# Designing a minibinder against a germin-like protein

The target is a germin-like protein from land plants, and the binder is a helical miniprotein of 89 residues. All structures and binding outcomes here are computed predictions, not laboratory measurements.

Target sequence: MALLQYPPGTVNPPHTHPRGTELLFIIEGTLEVGLVDTTNKLFTNVLYKGDIFAFPKGLVHFQINNDKYQTVTALAAFSSSNAGLVRLPNTLFNSSAPISDEVLEISFGVSGDVVKALRAQFA

Starting binder: SEREELEAELQDYKEGLADINEMLAQAEQTIAEYEAKIKAAEEAGASEGEIERLRRVKDAAQKIKNYLERLKAMVEAKIAQLEEEIANQ

Computed backbone of the complex, before any changes:
């Protein structure tokens, strides 16, 4: 299992665990979580100490600590010893061989200047 | 067909059971690890605050284990029900 810390005001950005379901238990603090299913429906919840939440295998999810001062501590179990991680912003804008500007511009419906600005966040 | 639908549902529950068993194994491993860490900290004369932090992690893993054990029992009962329904087709 993994012991996790979420500092004040931080986000774990949208990501997936391709090969494992994650079960999250809140040890201390208050954590907002979200999950998007395969129909693009968003589910959110605010988790308090002692709460459990499941992130099904392969689904996009995130966590945010909205507290100004308190770090959130949590414990995660995975249904696989090799659950994997795909962090979507990094995959889209900071892959080792870049996805072309054309693909990103068309996919998001944005100009090349917007794509350049997004890539720059990871430089 | 109804039989094909029941068999697909049964397979989904069996996969869920395998996932639960994997998470149970990880929870048990973490409980054992933190039991050892607490014993070592006590023998070393660690502060009450340090020991309490270790106990919170062990207690969290135990609560996860208890939750998974309840979920496992429910999933096993549903599997048995589906197997009986399929056998009665």
């Amino acid at each position: 299992m993994a012991l996790l810390q979420y500092p004040p005001g931080t986000v774990n950005p949208p990501h997936t665990h391709p090969r494992g379901t994650e079960l999250l238990f809140i040890i201390e603090g208050t954590l907002e979580v979200g999950l998007v299913d395969t129909t693009n429906k968003l589910f959110t919840n605010v988790l308090y100490k002692g709460d459990i939440f499941a992130f099904p295998k392969g689904l996009v999810h995130f966590q945010i600590n909205n507290d100004k001062y308190q770090t959130v501590t949590a414990l995660a179990a995975f249904s696989s010893s090799n659950a994997g991680l795909v962090r979507l912003p990094n995959t889209l804008f900071n892959s080792s061989a870049p996805i072309s500007d054309e693909v990103l511009e068309i996919s998001f419906g944005v100009s090349g200047d917007v794509v350049k600005a997004l890539r720059a966040q990871f430089a | 067909s109804e039989r094909e639908e029941l068999e697909a549902e049964l397979q989904d529950y069996k996969e869920g059971l395998a996932d639960i068993n994997e998470m149970l194994a990880q929870a048990e491993q973490t409980i054992a690890e933190y039991e050892a860490k607490i014993k070592a900290a006590e023998e070393a004369g660690a502060s009450e605050g340090e020991i309490e932090r270790l106990r919170r992690v062990k207690d969290a893993a135990q609560k996860i284990k208890n939750y998974l054990e309840r979920l496992k029992a429910m999933v096993e009962a549903k599997i048995a029900q589906l197997e009986e329904e399929i056998a009665n087709q």

The site lies mostly on the target's strands, which supply Leu3, Leu23, Phe25, Ile27, Glu28, Ile52 and Leu75 through Phe78. Loops add Met1, Ser79 and Ser80. Each round makes substitutions in the best design so far and is judged against it.

## Round 1

Are M23F, T30V, V57L and A60F together favourable or unfavourable for binding?

Result: Strongly unfavourable, by prediction. In the starting binder, Met23 lies against target Ala77, Phe78 and Ser79, and Thr30 against target Met1. Binder Val57 meets target Leu3 and Leu75, while Ala60 faces target Phe25, Ile27 and Leu75. The variant has no reliable bound position. Added bulk may crowd the interface, but no single substitution can be blamed.

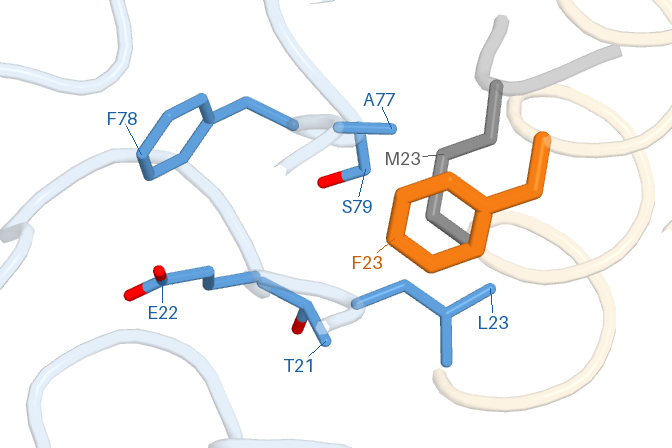
M23F near target Leu23, Ala77, Phe78 and Ser79, with the old side chain gray, the new one orange and target residues blue. Each close-up shows one of several predicted models, with close polar atoms joined by dashes; a bond that most other predictions lack is treated as absent in the text.

## Round 2

Would Q81E help or hurt the interaction?

Result: Neither, the prediction suggests. Binder position 81, on the second helix, makes no lasting target contact as glutamine or glutamate, so the new charge has no evident partner there. The starting design stays.

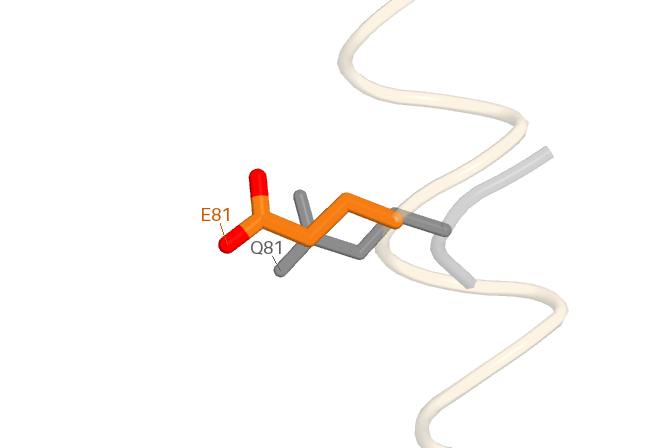
Q81E, with no target residue close enough to draw.

## Round 3

True or false: I64V would favour binding.

Result: True, as modelled, and I64V is carried forward. Binder Ile64, on the second helix, touches target Met1, Phe25 and Leu75; valine, one carbon smaller, keeps the first two. Binder Ala60 also leaves target Leu75, and binder Met23 leaves target Ser79, but binder Thr30 gains a hydrogen bond to the backbone of target Met1. The smaller side chain may let the helices settle more comfortably.

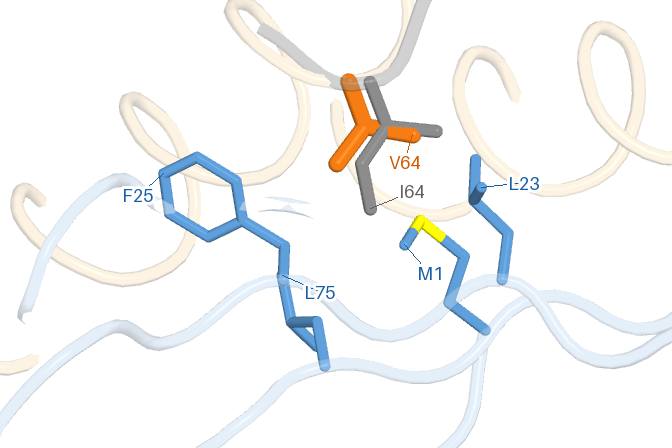
I64V among target Met1, Leu23, Phe25 and Leu75.

## Round 4

With Val64 in place, does Q81E weaken the binder's hold?

Result: No, the predicted hold is essentially unaffected. Binder position 81 still has no stable contact with the target, and the substitution is not kept.

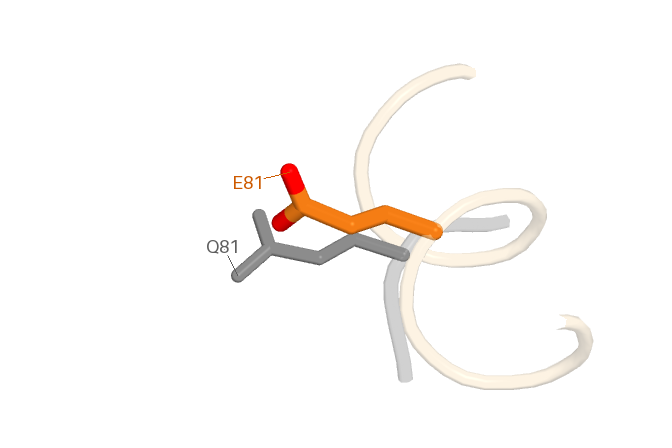
Q81E, with no target residue within drawing range.

## Round 5

Predict the effect of K63L on complex formation.

Result: Complex formation is expected to be about the same. On the binder's second helix, Lys63 and leucine both rest on target Phe25, and binder Met23 regains target Ser79. Lysine's hydrocarbon stem probably already supplies what the aromatic ring needs. Lys63 stays.

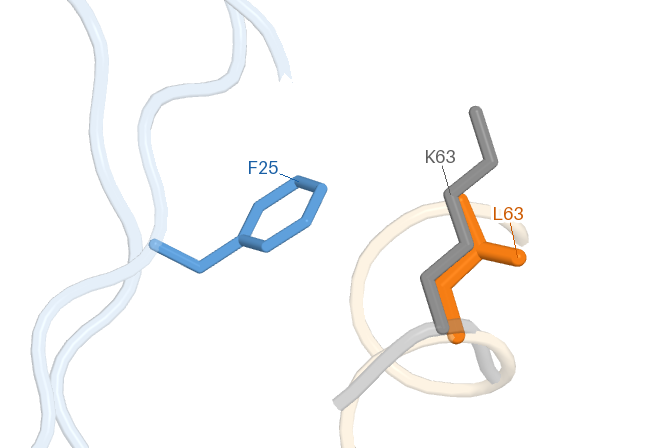
K63L beside target Phe25.

## Round 6

Does V75T improve binding?

Result: Yes, in the prediction, and it joins the best design so far. Threonine swaps a methyl group for a hydroxyl on the binder's second helix. Neither residue is in steady contact with the target, so the contacts do not explain the gain.

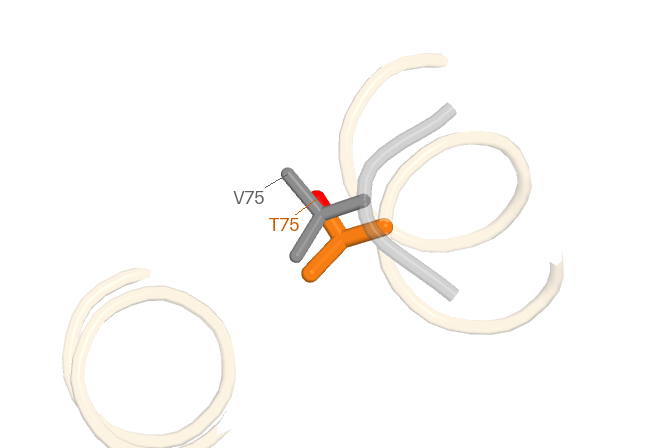
V75T, with no target residue near enough to show.

## Round 7

State whether E2L is favourable or unfavourable for binding.

Result: Neither; it looks neutral in the model. At the start of the binder's first helix, neither the charged glutamate nor the hydrophobic leucine engages the target consistently. Glu2 stays.

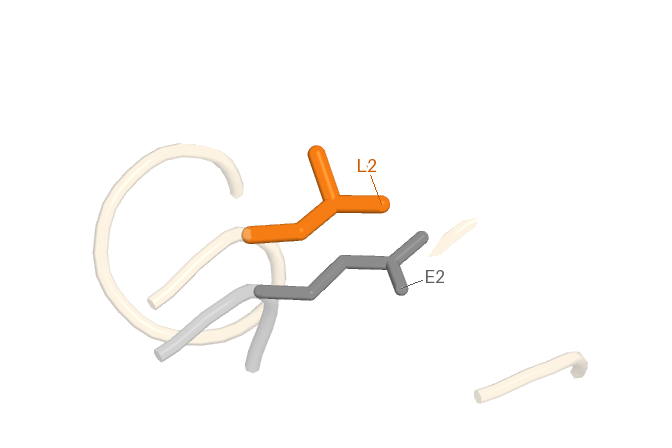
E2L, with no target residue close enough to appear.

## Round 8

Would E22M, M74E, K78G and Q81E together help or hurt the interaction?

Result: They are predicted to help, and all four are kept. Binder Glu22, on the first helix, touches target Ser79 and Ser80, whereas methionine touches only Ser79. Binder positions 74, 78 and 81 have no lasting target contact before or after. Elsewhere, binder Gln26 gains contact with target Ala77, and binder Ala27 eases away from target Met1. Q81E was neutral alone, but the credit cannot be assigned to any one substitution.

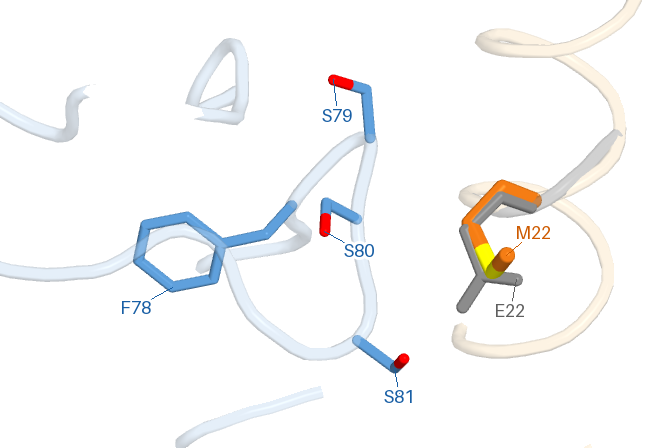
E22M beside target Phe78, Ser79, Ser80 and Ser81.

## Round 9

True or false: V64R would favour binding.

Result: False; predicted binding is far worse, and Val64 stays. Binder Val64 sits against target Met1 and Phe25, while the arginine variant yields no dependable bound arrangement. A long, charged side chain probably cannot fit this hydrophobic patch without crowding it or burying its charge.

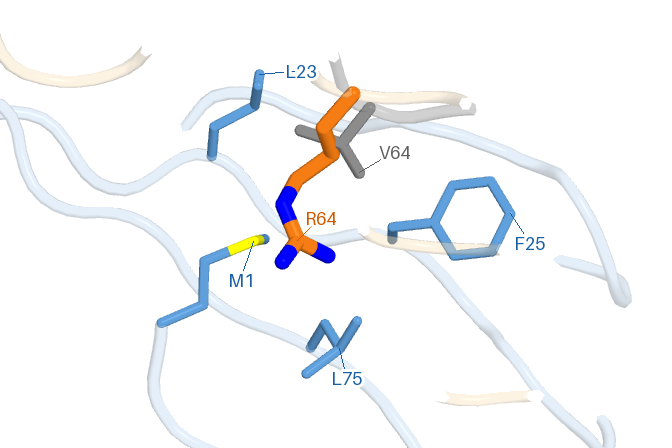
V64R laid onto the earlier design's pose, near target Met1, Leu23, Phe25 and Leu75.

## Round 10

Do D19R, A27S, Y34K and V64M together loosen the binder's hold?

Result: Yes, the modelled hold is greatly reduced, and the set is dropped. Binder Arg19 touches target Ser79 as aspartate did, Ser27 makes fuller contact with target Met1, and Lys34 loses tyrosine's faint contact with target Leu3. Binder Met64 adds target Leu23 and Leu75 to valine's partners, while binder Met23 and Ala60 regain target Ser79 and Leu75, respectively. The cause is unresolved, but more contact evidently need not mean a better design.

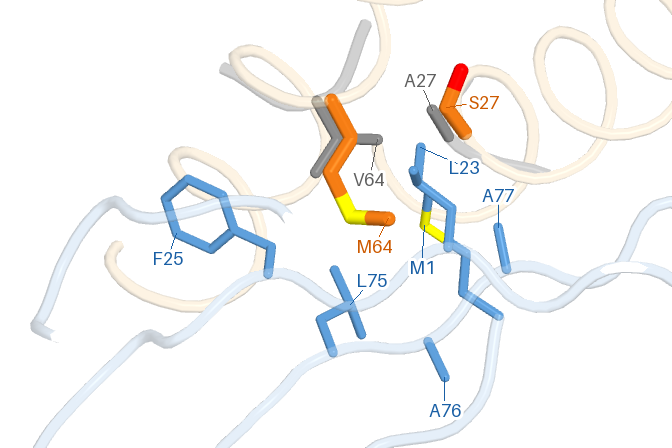
V64M and A27S with target Met1, Leu23, Phe25, Leu75, Ala76 and Ala77.

## Round 11

Predict the effect of A60I on complex formation.

Result: Complex formation is predicted to be strongly disfavoured, so Ala60 stays. This small residue on the binder's second helix fits against target Phe25 and Ile27. With isoleucine, no convincing complex emerges, suggesting too little room for a larger side chain, even a hydrophobic one.

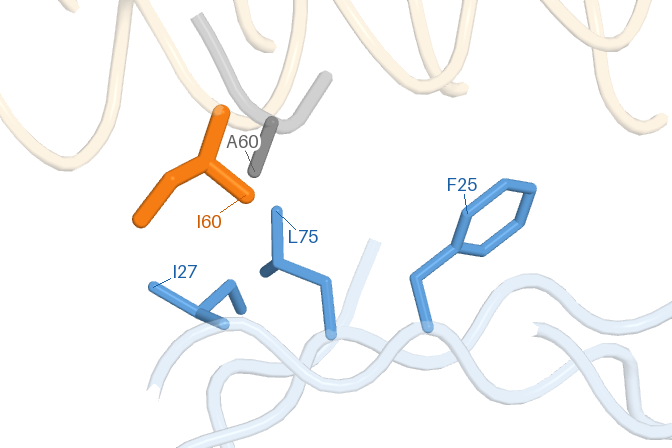
A60I facing target Phe25, Ile27 and Leu75.

## Round 12

Does A27S alone improve binding?

Result: No, it is computed to be roughly neutral and is not kept. Binder Ala27 only grazes target Met1; serine makes fuller contact, and binder Gln26 adds packing against target Phe78. This tolerance suggests that the loss in round 10 involves the other substitutions.

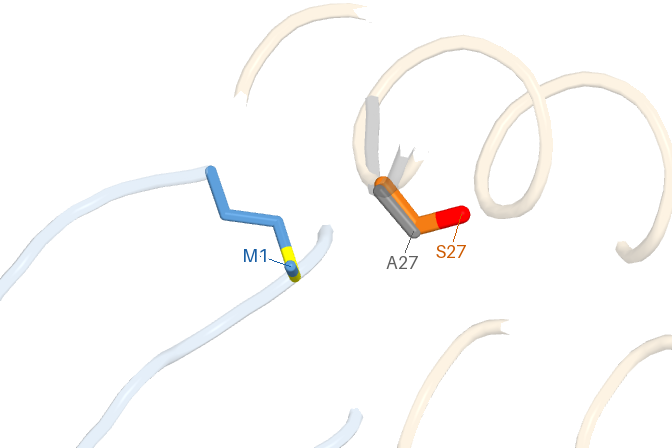
A27S next to target Met1.

## Round 13

Is Q26L favourable or unfavourable for binding?

Result: Very unfavourable in the prediction, so Gln26 stays. From the binder's first helix, Gln26 lies against target Ala77 and hydrogen-bonds to the backbone of target Phe78. Leucine has no side-chain group to make that bond and only brushes target Met1 and Phe78. Binder Val57 also loses target Leu75, although binder Met23 regains target Ser79. Losing the polar anchor is the likely cost.

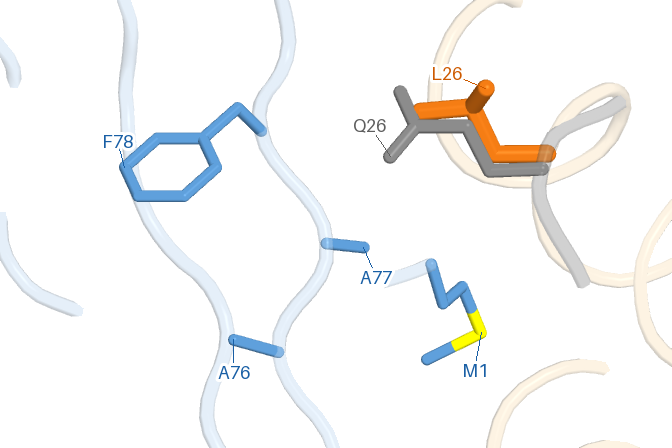
Q26L near target Met1, Ala76, Ala77 and Phe78.

## Round 14

Would D19N, Y34L, V64A and Y67R together help or hurt the interaction?

Result: They are expected to hurt badly, and none is kept. Beforehand, binder Asp19 touches target Ser79, Tyr34 skims target Leu3, Val64 meets target Met1 and Phe25, and Tyr67 covers target Leu23 and Ile52. Afterward, the binder cannot be placed with confidence. Shrinking Val64 and replacing Tyr67 with a charged residue could both erode hydrophobic packing, though neither is isolated.

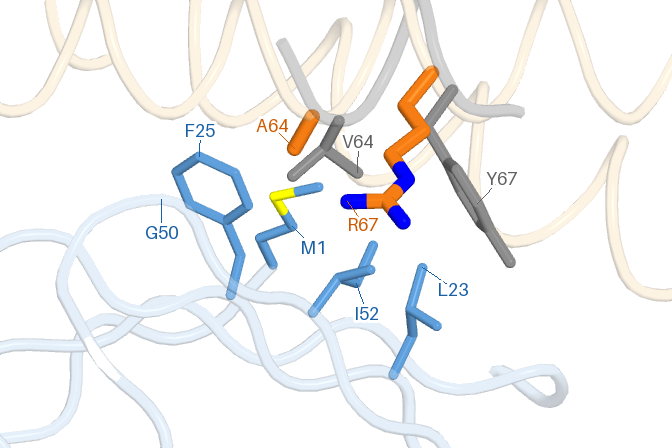
V64A and Y67R with target Met1, Leu23, Phe25, Gly50 and Ile52.

## Round 15

True or false: M23N would favour binding.

Result: False; the model strongly disfavours it, and Met23 stays. Binder Met23 reaches from the first helix to target Ala77 and Phe78, but the shorter, polar asparagine barely reaches these or target Ser79. Binder Gln26, Val57 and Tyr67 lose target Ala77, Leu75 and Leu23, respectively. Methionine's flexible, hydrophobic chain seems to help seat both helices.

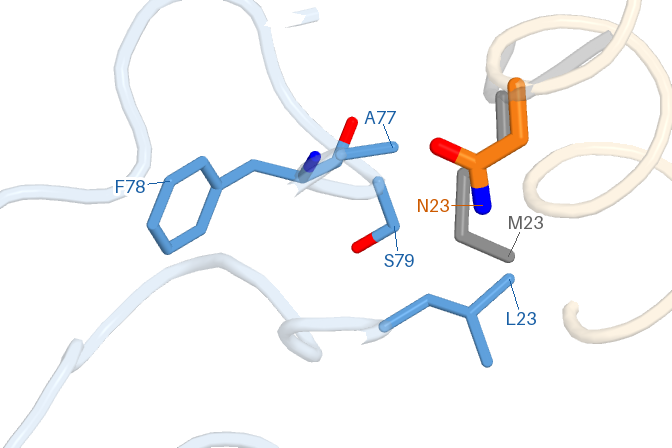
M23N near target Leu23, Ala77, Phe78 and Ser79.

## Round 16

Does D19E reduce the binder's hold?

Result: No, the predicted hold hardly changes, and Asp19 stays. The longer glutamate on the binder's first helix keeps contact with target Ser79 and forms a salt bridge with target Lys57. Binder Met23 also regains target Ser79. The new charge pair may add little because water competes for charges at an interface's edge.

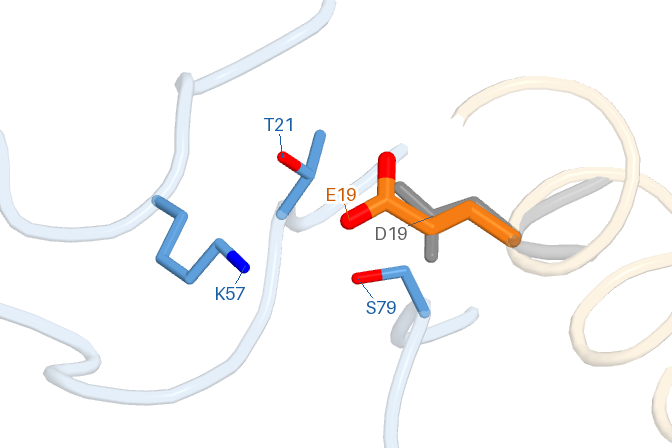
D19E with target Thr21, Lys57 and Ser79.

## Round 17

Predict the effect of A60V on complex formation.

Result: Complex formation is predicted to suffer greatly, so Ala60 stays. Binder Val60 keeps target Ile27 but trades target Phe25 for Leu75. Binder Met22 gains target Ser80, and binder Met23 gains target Leu23 and Ser79, while binder Gln26, Val57 and Lys63 lose target Ala77, Leu3 and Phe25, respectively. Even two extra carbons appear to push the binder out of place, in keeping with the isoleucine result.

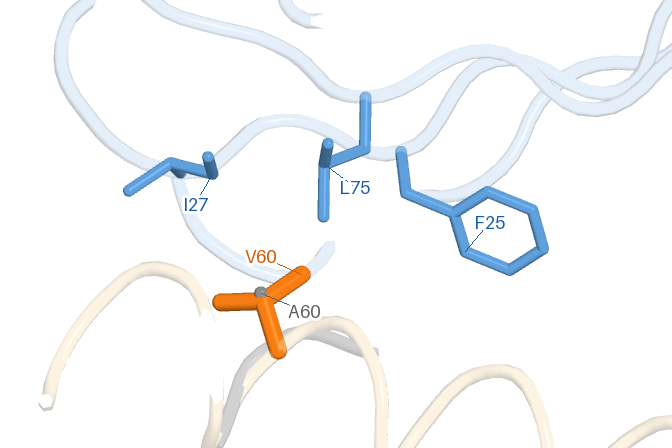
A60V against target Phe25, Ile27 and Leu75.

## Round 18

Does M22F improve binding?

Result: No, modelled binding is about level, and Met22 stays. Binder Met22 touches only target Ser79, whereas phenylalanine spreads over target Phe78 through Ser81, and binder Met23 regains target Ser79. This serine-rich loop apparently has room for a ring but offers it little reward.

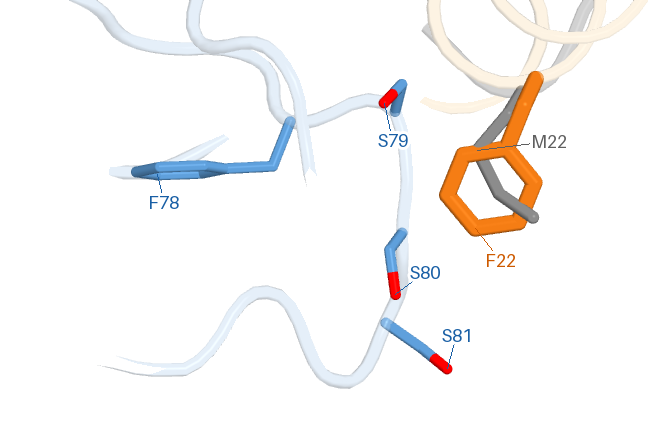
M22F along target Phe78, Ser79, Ser80 and Ser81.

## Round 19

State whether Y34M, R56N, K63I and V64I together are favourable or unfavourable for binding.

Result: Markedly unfavourable, as computed, and the set is dropped. Binder Arg56 forms a salt bridge with target Glu28, while asparagine merely grazes target Ile27. Binder Met34 loses tyrosine's slight contact with target Leu3, Ile63 stays on target Phe25, and Ile64 recovers target Leu75. Binder Met23 regains target Ser79, but Gln26 loses target Ala77 and Thr30 loses its hydrogen bond to target Met1. The broken salt bridge and the reversal of round 3 are plausible causes that cannot be separated here.

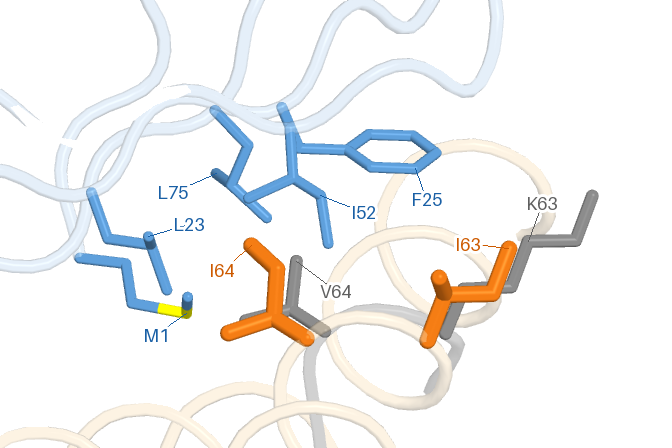
V64I and K63I with target Met1, Leu23, Phe25, Ile52 and Leu75.

## The best design overall

The best design comes from round 8 and carries E22M, I64V, M74E, V75T, K78G and Q81E. It is predicted to bind far better than the starting design, with a confidently modelled interface.

Final binder: SEREELEAELQDYKEGLADINMMLAQAEQTIAEYEAKIKAAEEAGASEGEIERLRRVKDAAQKVKNYLERLKAETEAGIAELEEEIANQ

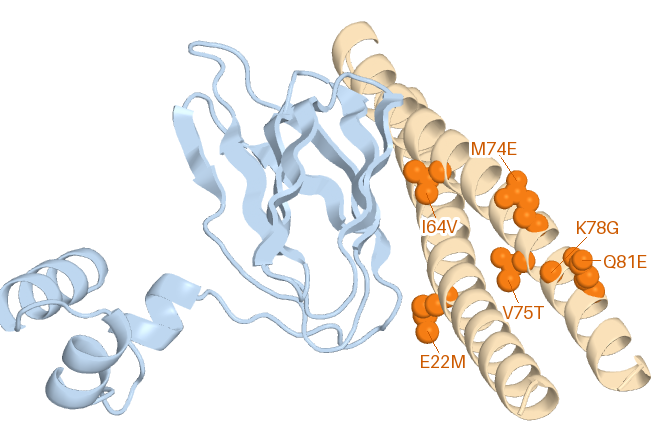
The whole final complex, with the target pale blue, the binder pale orange and side chains that differ from the start as orange spheres.

## What this target wants from a binder

The predictions favour a close hydrophobic fit between the binder's second helix and the target's strands. Binder position 60 does best as alanine against target Phe25 and Ile27, and position 64 as valine against target Met1 and Phe25. Binder Val57, Tyr67 and Leu68 extend this surface over target Leu3, Leu75, Leu23 and Ile52, and Arg56 pairs with target Glu28, though none of the four is tested alone. Binder position 63 accepts lysine or leucine.

On the binder's first helix, the predictions favour the long, hydrophobic Met23 against target Ala77 and Phe78, and Gln26 hydrogen-bonded to the target's Phe78 backbone. Binder Thr30 adds a hydrogen bond to the target's Met1 backbone. Binder positions 19, 22 and 27 tolerate the single substitutions tried, without gain. Away from the interface, binder Thr75 is favoured for reasons the contacts do not reveal.

The changes to avoid, by these predictions, are added bulk at binder position 60, a large charged residue at 64, a short polar residue at 23, and loss of the hydrogen-bonding side chain at 26.